# Side-chain changes in an antibody Fv against RNAP delta factor

A histidine at the end of a helix, flanked by a glutamate and a glycine, lies in the middle of this site on the RNA polymerase (RNAP) delta factor from Clostridiales Family XVII. Incertae Sedis. The binder is an antibody Fv. All structures and binding outcomes here are computed predictions, and none comes from an experiment.

Target sequence, possibly a single domain: MQVTDAAYEVLKEHGQPMEVQDLLDETLRKLGQDREARQVARIYTEINLDVRFQYRGNSMWGLKEWLPKSVAKGSTGRSGGYDDEENGDVEEDEG

Starting design: VH: EVQLVQSGAEVKKPGASVKVSCKASGYDFLDFVIHWVRQAPGQGLEWMGRISPGDGTTNYAQKFQGRVTMTRDTSISTAYMELSRLRSDDTAVYYCARGILFYWGQGTLVTVSS VL: QSVLTQPPSVSEAPRQRVTISCSGSSSYTGGRSVHWYQQLPGKAPKLLIYYDTKRPAGVSDRFSGSKSGTSASLAISGLQSEDEADYYCAALERNPLRMVFGGGTKLTVL

Binder residues are marked HC (heavy chain) or LC (light chain) and numbered sequentially along each chain, not by an antibody scheme. Unmarked residues belong to the target. Initially, the HC follows the stretch from Lys12 through His14 to Pro17 and reaches Arg56 and Pro68, while the LC meets Glu13, His14 and the helix bearing Asp22, Glu26 and Arg29. Each variant is built from and compared with the working design, the best so far.

## 1. HC Arg50Tyr, HC Gly54Glu and HC Gly99Ser

With these changes, predicted association is strongly disfavored relative to the starting design. Originally, HC Arg50 in CDR-H2 hydrogen-bonds to the backbone of Lys12 and Glu13, HC Gly54 has no steady contact, and HC Gly99 in CDR-H3 grazes His14, Gly15 and Gln16. The variant has no reliable pose, so lost hydrogen bonds and crowding are only possible explanations. The starting design stays.

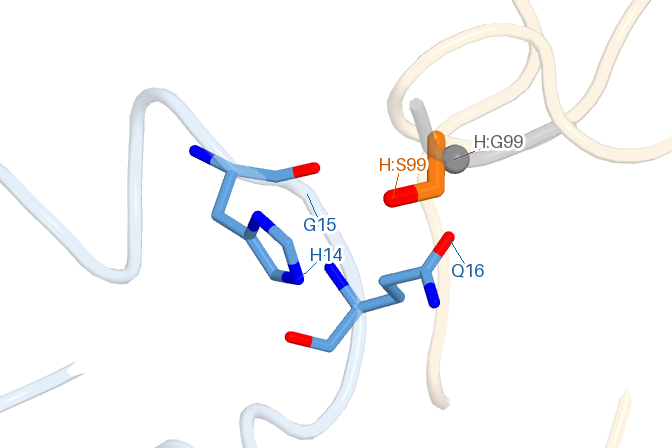
HC Gly99Ser is laid onto the earlier pose near target His14, Gly15 and Gln16, with the old side chain gray, the new one orange and target residues blue. Dashes in these pictures mark polar contacts in a single prediction; some don't hold up in repeat predictions, and the text doesn't count them.

## 2. HC Phe32Tyr, LC Tyr51Leu and LC Arg94Lys

The model predicts improved binding for this combination. HC Tyr32 in CDR-H1 packs on Gln16 and Pro17, as the phenylalanine did. In CDR-L2, LC Leu51 gives up the tyrosine's hydrogen bond to His14 and its contact with Met18, and lies against His14, Asp22 and Glu26. LC Lys94 in CDR-L3 still touches Glu13, without the former salt bridge.

Those polar bonds appear dispensable, although no single change can be credited. All three enter the working design.

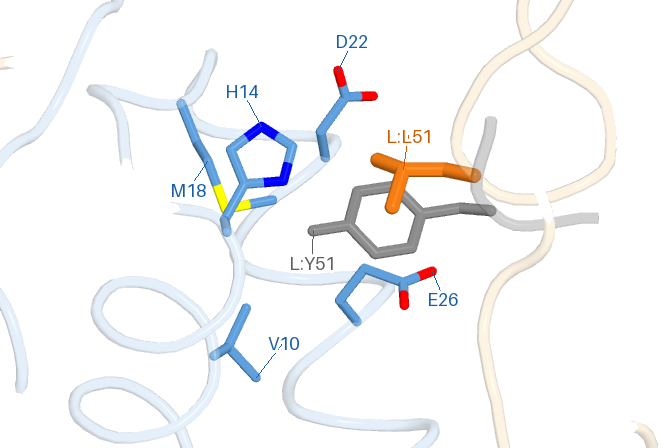
LC Tyr51Leu is shown with target Val10, His14, Met18, Asp22 and Glu26.

## 3. HC Asp31Leu, LC Ser33Tyr and LC Lys54Tyr

In predicted binding, this variant is a large step backward. It removes the salt bridges from HC Asp31 to Arg56 and from LC Lys54 to Asp22 and Asp25, along with hydrogen bonds from LC Ser33 to Glu26 and Arg29. The Fv adopts a different pose: HC Leu31 brushes Lys12 and Glu13, LC Tyr33 meets Pro17, and LC Tyr54 meets Pro68. The polar pairs may help orient the binder. The changes are dropped.

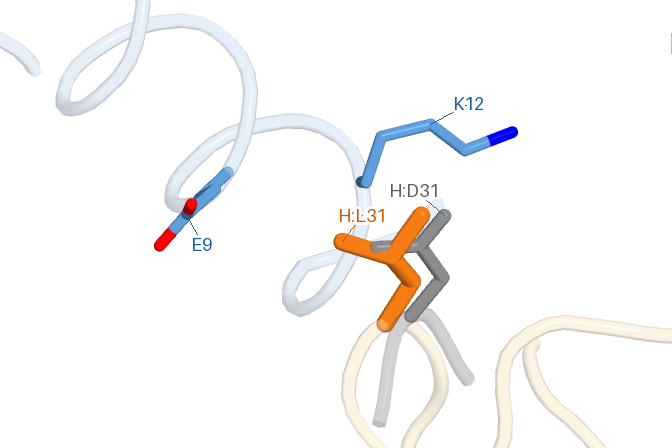
HC Asp31Leu is shown near target Glu9 and Lys12, with the old binder laid onto the new pose.

## 4. HC Asp31Glu, HC Arg50Tyr and LC Leu97Ile

These changes are expected to weaken binding. HC Glu31 keeps the Arg56 salt bridge and Pro17 contact and also reaches Leu67, while LC Ile97 packs on Glu13 like the leucine. HC Tyr50, however, finds no steady partner where arginine bonded to the target backbone. The pose shifts, and LC Lys54 loses its bridge to Asp25. The missing arginine is a plausible cause, though it is not isolated. The working design stands.

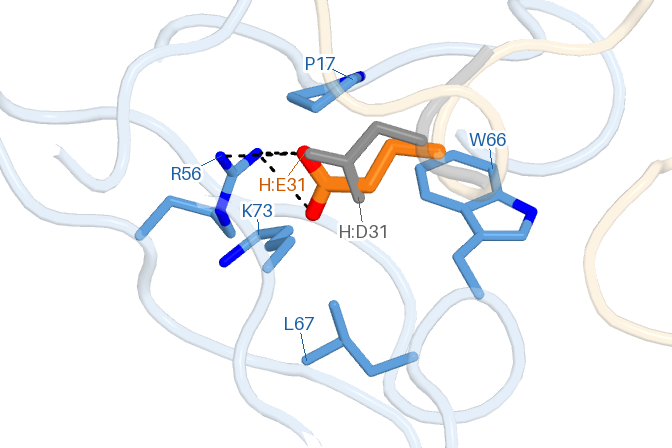
HC Asp31Glu is shown with target Pro17, Arg56, Trp66, Leu67 and Lys73, with the old binder laid onto the new pose.

## 5. HC Asp31Tyr, LC Tyr50Asn and LC Leu51Ser

For this variant, modelled association is less favorable than for the working design. HC Tyr31 spreads over Pro17, Arg56, Trp66 and Leu67 but cannot form a salt bridge. LC Asn50, in the framework, loses the tyrosine's hydrogen bond to Asp22, and LC Ser51 only skims Glu26. The pose shifts, again separating LC Lys54 from Asp25. The added HC packing apparently fails to offset these losses, and nothing is kept.

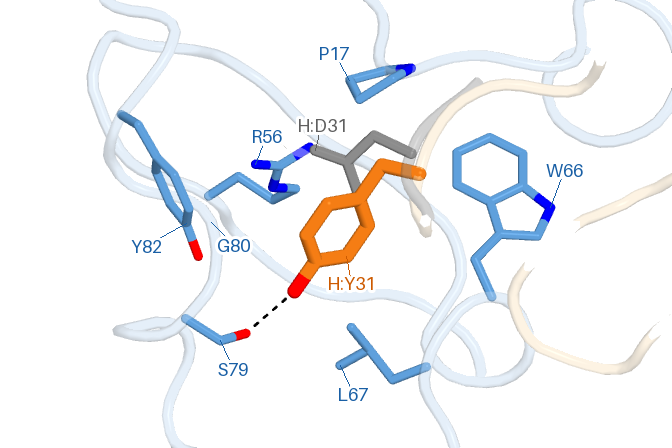
HC Asp31Tyr is shown with target Pro17, Arg56, Trp66, Leu67, Ser79, Gly80 and Tyr82, with the old binder laid onto the new pose.

## 6. HC Gly99Pro

The prediction for HC Gly99Pro is severely impaired binding. No dependable pose emerges. The glycine lies just off His14, Gly15 and Gln16, next to HC Ile100, whose backbone hydrogen-bonds to Gln16. Proline adds bulk and restricts the backbone, either of which could disturb this close approach. Glycine is retained.

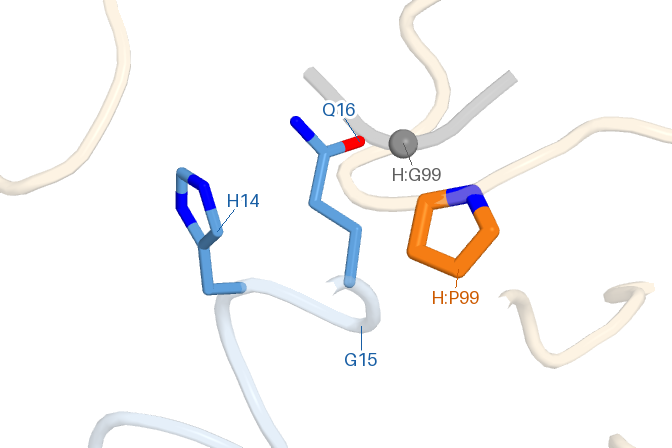
HC Gly99Pro is shown with target His14, Gly15 and Gln16.

## 7. HC Leu30Lys

HC Leu30Lys is a step backward in predicted binding. Both side chains at this CDR-H1 position rest on Pro68, but the pose shifts, and the LC Gly30 backbone gains a hydrogen bond to Arg29. The contacts do not explain the decline, although a charged side chain may suit the nonpolar proline ring less well. The change is discarded.

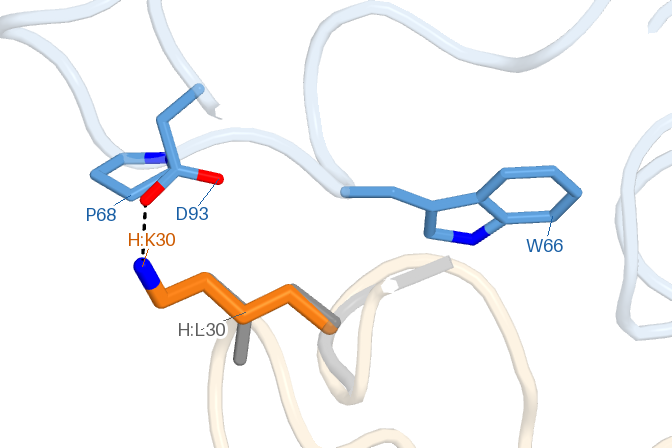
HC Leu30Lys is shown with target Trp66, Pro68 and Asp93, with the old binder laid onto the new pose.

## 8. HC Gly99Gln and LC Ser33Lys

This pair is expected to make binding much weaker. The model cannot place the variant with confidence. Glutamine puts a long side chain where glycine approaches His14 to Gln16. Lysine replaces the CDR-L1 serine that bonds to Glu26 and Arg29, and could repel that arginine. Either change may be responsible, and neither is kept.

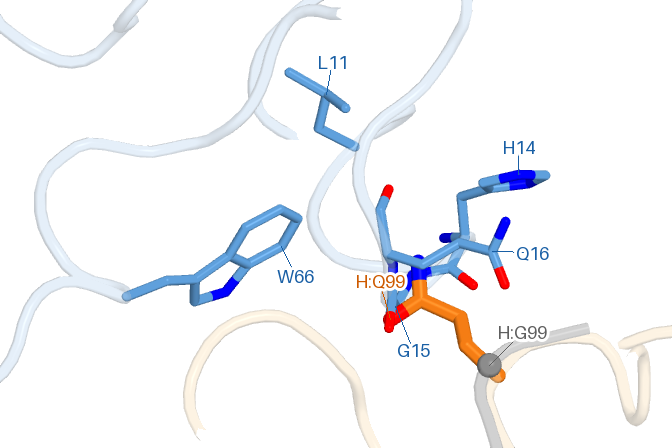
HC Gly99Gln is laid onto the earlier pose near target Leu11, His14, Gly15, Gln16 and Trp66.

## 9. HC Tyr32Glu and LC Leu51Tyr

Predicted association is strongly disfavored with these changes. No trustworthy pose remains. LC position 51, which covers His14, Asp22 and Glu26, merely regains a tyrosine that the starting design accommodates. Suspicion therefore falls more on replacing the HC ring over Gln16 and Pro17 with a carboxylate, though the changes may interact. The working design is unchanged.

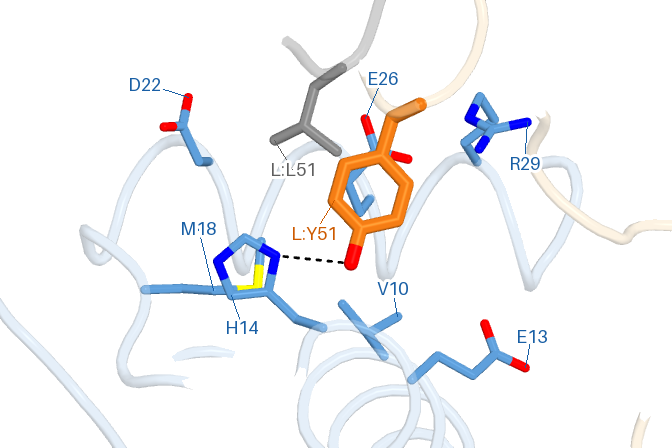
LC Leu51Tyr is shown with target Val10, Glu13, His14, Met18, Asp22, Glu26 and Arg29.

## 10. HC Leu30Asp, HC Ile100Leu and LC Leu92Met

The model indicates greatly impaired binding for this variant. HC Asp30 leaves Pro68 and only brushes Trp66. HC Leu100 keeps its His14 contact and backbone bond to Gln16 but no longer packs on the glutamine. LC Met92 preserves the leucine's contact with Glu13.

In the shifted pose, LC Lys94 gains a salt bridge to Glu9, while HC Arg50 loses its bond to Glu13 and LC Leu51 leaves His14. Poorer packing probably outweighs the new ion pair. The variant is set aside.

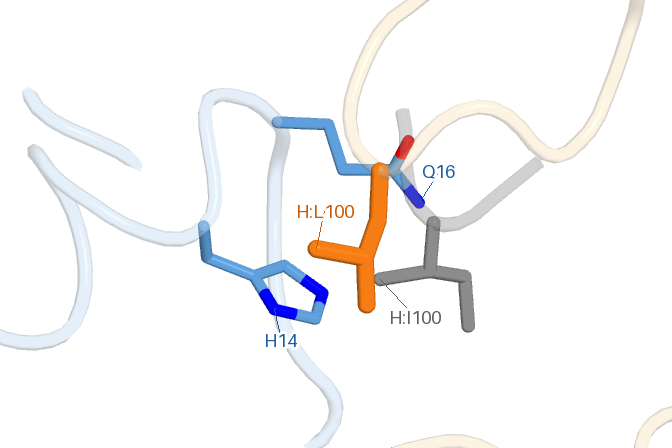
HC Ile100Leu is shown with target His14 and Gln16.

## 11. LC Leu92Met and LC Lys94Tyr

In predicted binding, this CDR-L3 pair improves on the working design. LC Met92 again packs on Glu13. LC Tyr94 extends beyond the lysine's Glu13 contact to Glu9 and Lys12, and removes a positive charge near Lys30. As the pose shifts, LC Leu97 also reaches Lys12, while the bonds from HC Arg50 to Glu13 and from LC Lys54 to Asp25 are lost.

A ring lying across the aliphatic parts of these charged side chains plausibly helps, but its effect cannot be separated from the methionine's. Both changes are carried forward.

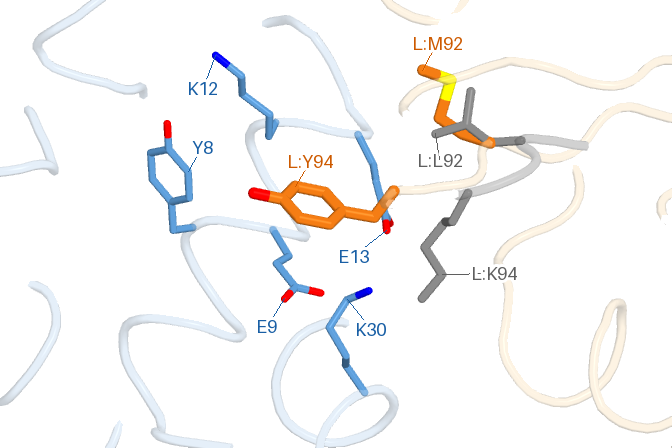
LC Lys94Tyr and LC Leu92Met are shown with target Tyr8, Glu9, Lys12, Glu13 and Lys30.

## 12. LC Ser33Trp

LC Ser33Trp is expected to weaken binding sharply. The serine's hydrogen bonds to Glu26 and Arg29 give way to no well-defined pose. As with tyrosine and lysine here, a large side chain probably fits poorly where a small hydroxyl meets the helix. Serine stays.

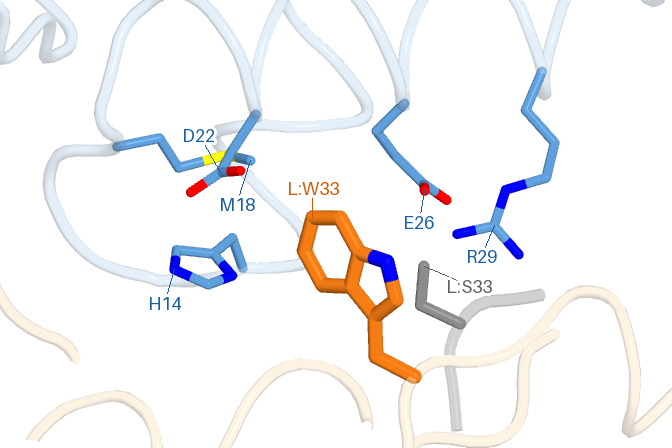
LC Ser33Trp is shown with target His14, Met18, Asp22, Glu26 and Arg29.

## 13. HC Leu30Phe

With HC Leu30Phe, predicted association is favored over the working design. The partner remains Pro68, so the contacts alone do not account for the gain. Aromatic rings often stack well on proline, and phenylalanine may offer a better surface than leucine. It joins the working design.

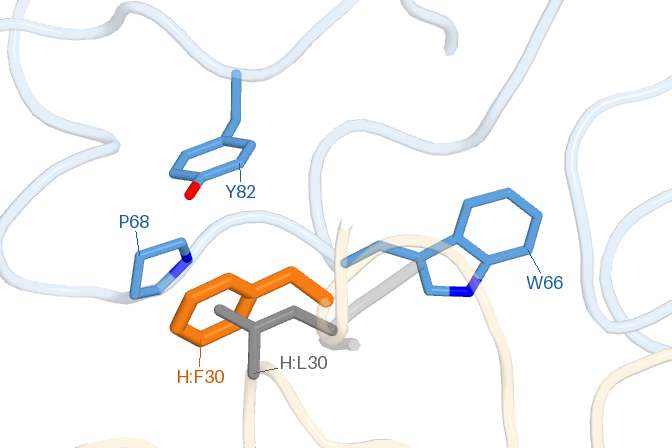
HC Leu30Phe is shown with target Trp66, Pro68 and Tyr82.

## 14. HC Arg50Lys

The computed result for HC Arg50Lys is impaired binding. Arginine hydrogen-bonds to the Lys12 backbone despite the nearby like charge, whereas lysine scarcely touches that residue. Since tyrosine also misses this bond, the reach and hydrogen-bonding geometry of the guanidinium seem to matter beyond charge alone. Arginine is retained.

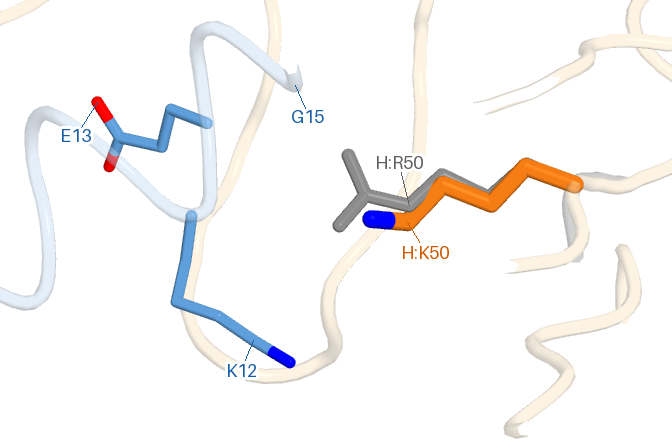
HC Arg50Lys is shown with target Lys12, Glu13 and Gly15.

## 15. HC Phe30Tyr, LC Leu51Asn and LC Leu97Tyr

This combination is a major setback in predicted binding. HC Tyr30 stays on Pro68, and LC Tyr97 stays on Lys12 and Glu13. LC Asn51 keeps only Glu26, losing His14 and Asp22, and the shifted pose takes LC Tyr94 off Lys12. The thinner coverage at LC position 51 recalls the serine variant and may contribute, but it is not tested alone. None of the changes is kept.

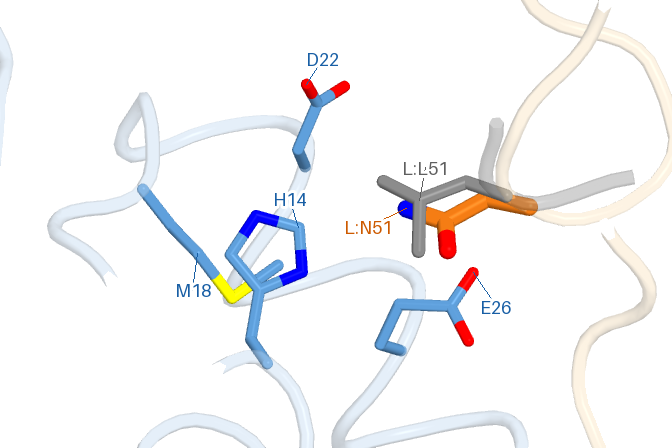
LC Leu51Asn is shown with target His14, Met18, Asp22 and Glu26.

## 16. HC Tyr32Glu

On its own, HC Tyr32Glu is expected to make binding weaker. Glutamate still touches Gln16 but loses Pro17, as does the neighboring HC Asp31. The ring thus appears to hold CDR-H1 against the proline, consistent with variant 9. Tyrosine remains.

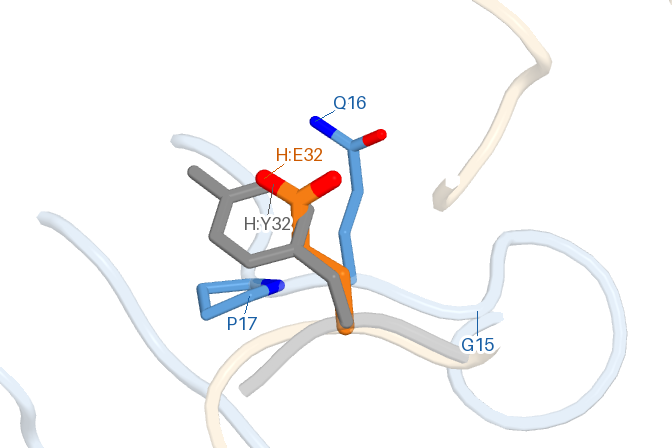
HC Tyr32Glu is shown with target Gly15, Gln16 and Pro17.

## 17. HC Phe30Trp, HC Asp55Thr and LC Leu51Phe

For this variant, predicted association is disfavored relative to the working design. HC Trp30 adds Trp66 and Leu67 to its Pro68 contact, HC Thr55 packs on Glu65 without the aspartate's like charge, and LC Phe51 adds Met18. The pose shifts, however: HC Ile100 leaves His14 and LC Tyr94 leaves Glu9, although HC Arg50 regains its Glu13 bond and escapes the charge of Lys12. The larger rings may gain local contact at the expense of the central fit. The changes are dropped.

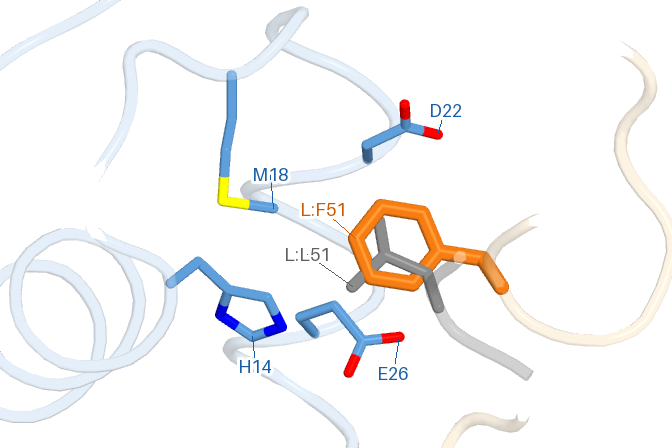
LC Leu51Phe is shown with target His14, Met18, Asp22 and Glu26.

## Final design and what the target favors

Variant 13 is the best overall and is predicted to bind far better than the start, with a confidently modelled interface. Relative to the start, it carries HC Leu30Phe, HC Phe32Tyr, LC Tyr51Leu, LC Leu92Met and LC Arg94Tyr.

Final sequence: VH: EVQLVQSGAEVKKPGASVKVSCKASGYDFFDYVIHWVRQAPGQGLEWMGRISPGDGTTNYAQKFQGRVTMTRDTSISTAYMELSRLRSDDTAVYYCARGILFYWGQGTLVTVSS VL: QSVLTQPPSVSEAPRQRVTISCSGSSSYTGGRSVHWYQQLPGKAPKLLIYLDTKRPAGVSDRFSGSKSGTSASLAISGLQSEDEADYYCAAMEYNPLRMVFGGGTKLTVL

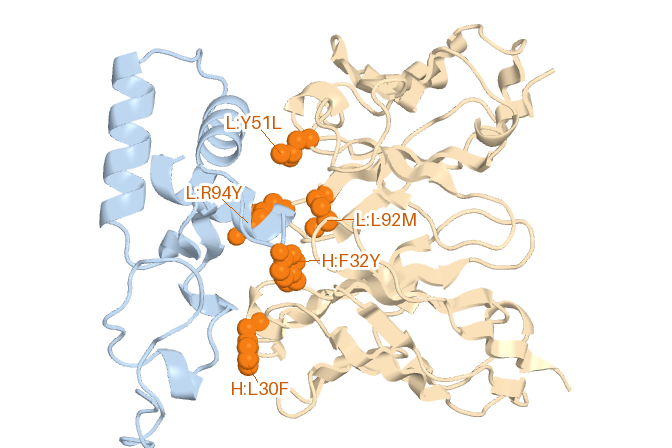
The whole final complex is shown with the target pale blue, the binder pale orange and the side chains that differ from the start as orange spheres.

The predictions favor a close central fit, with glycine at HC 99, HC Ile100 against His14 and Gln16, the HC Val33 backbone bonded to Gly15, and HC Arg50 reaching the Lys12 backbone. Around it, they favor rings on the target's prolines: HC Phe30 on Pro68 and HC Tyr32 on Pro17. LC Leu51 beside His14, and LC Met92, LC Tyr94 and LC Leu97 along the Glu9 to Glu13 face, supply further packing, though their individual contributions are unresolved.

The favored polar contacts are a small hydroxyl at LC 33 for Glu26 and Arg29 and, on evidence from combined changes only, HC Asp31 with Arg56 and LC Lys54 with Asp22. The predictions argue against replacing HC Gly99 or HC Arg50, enlarging LC Ser33, placing charge at HC 30 or HC 32, and, less firmly, putting a small polar residue at LC 51.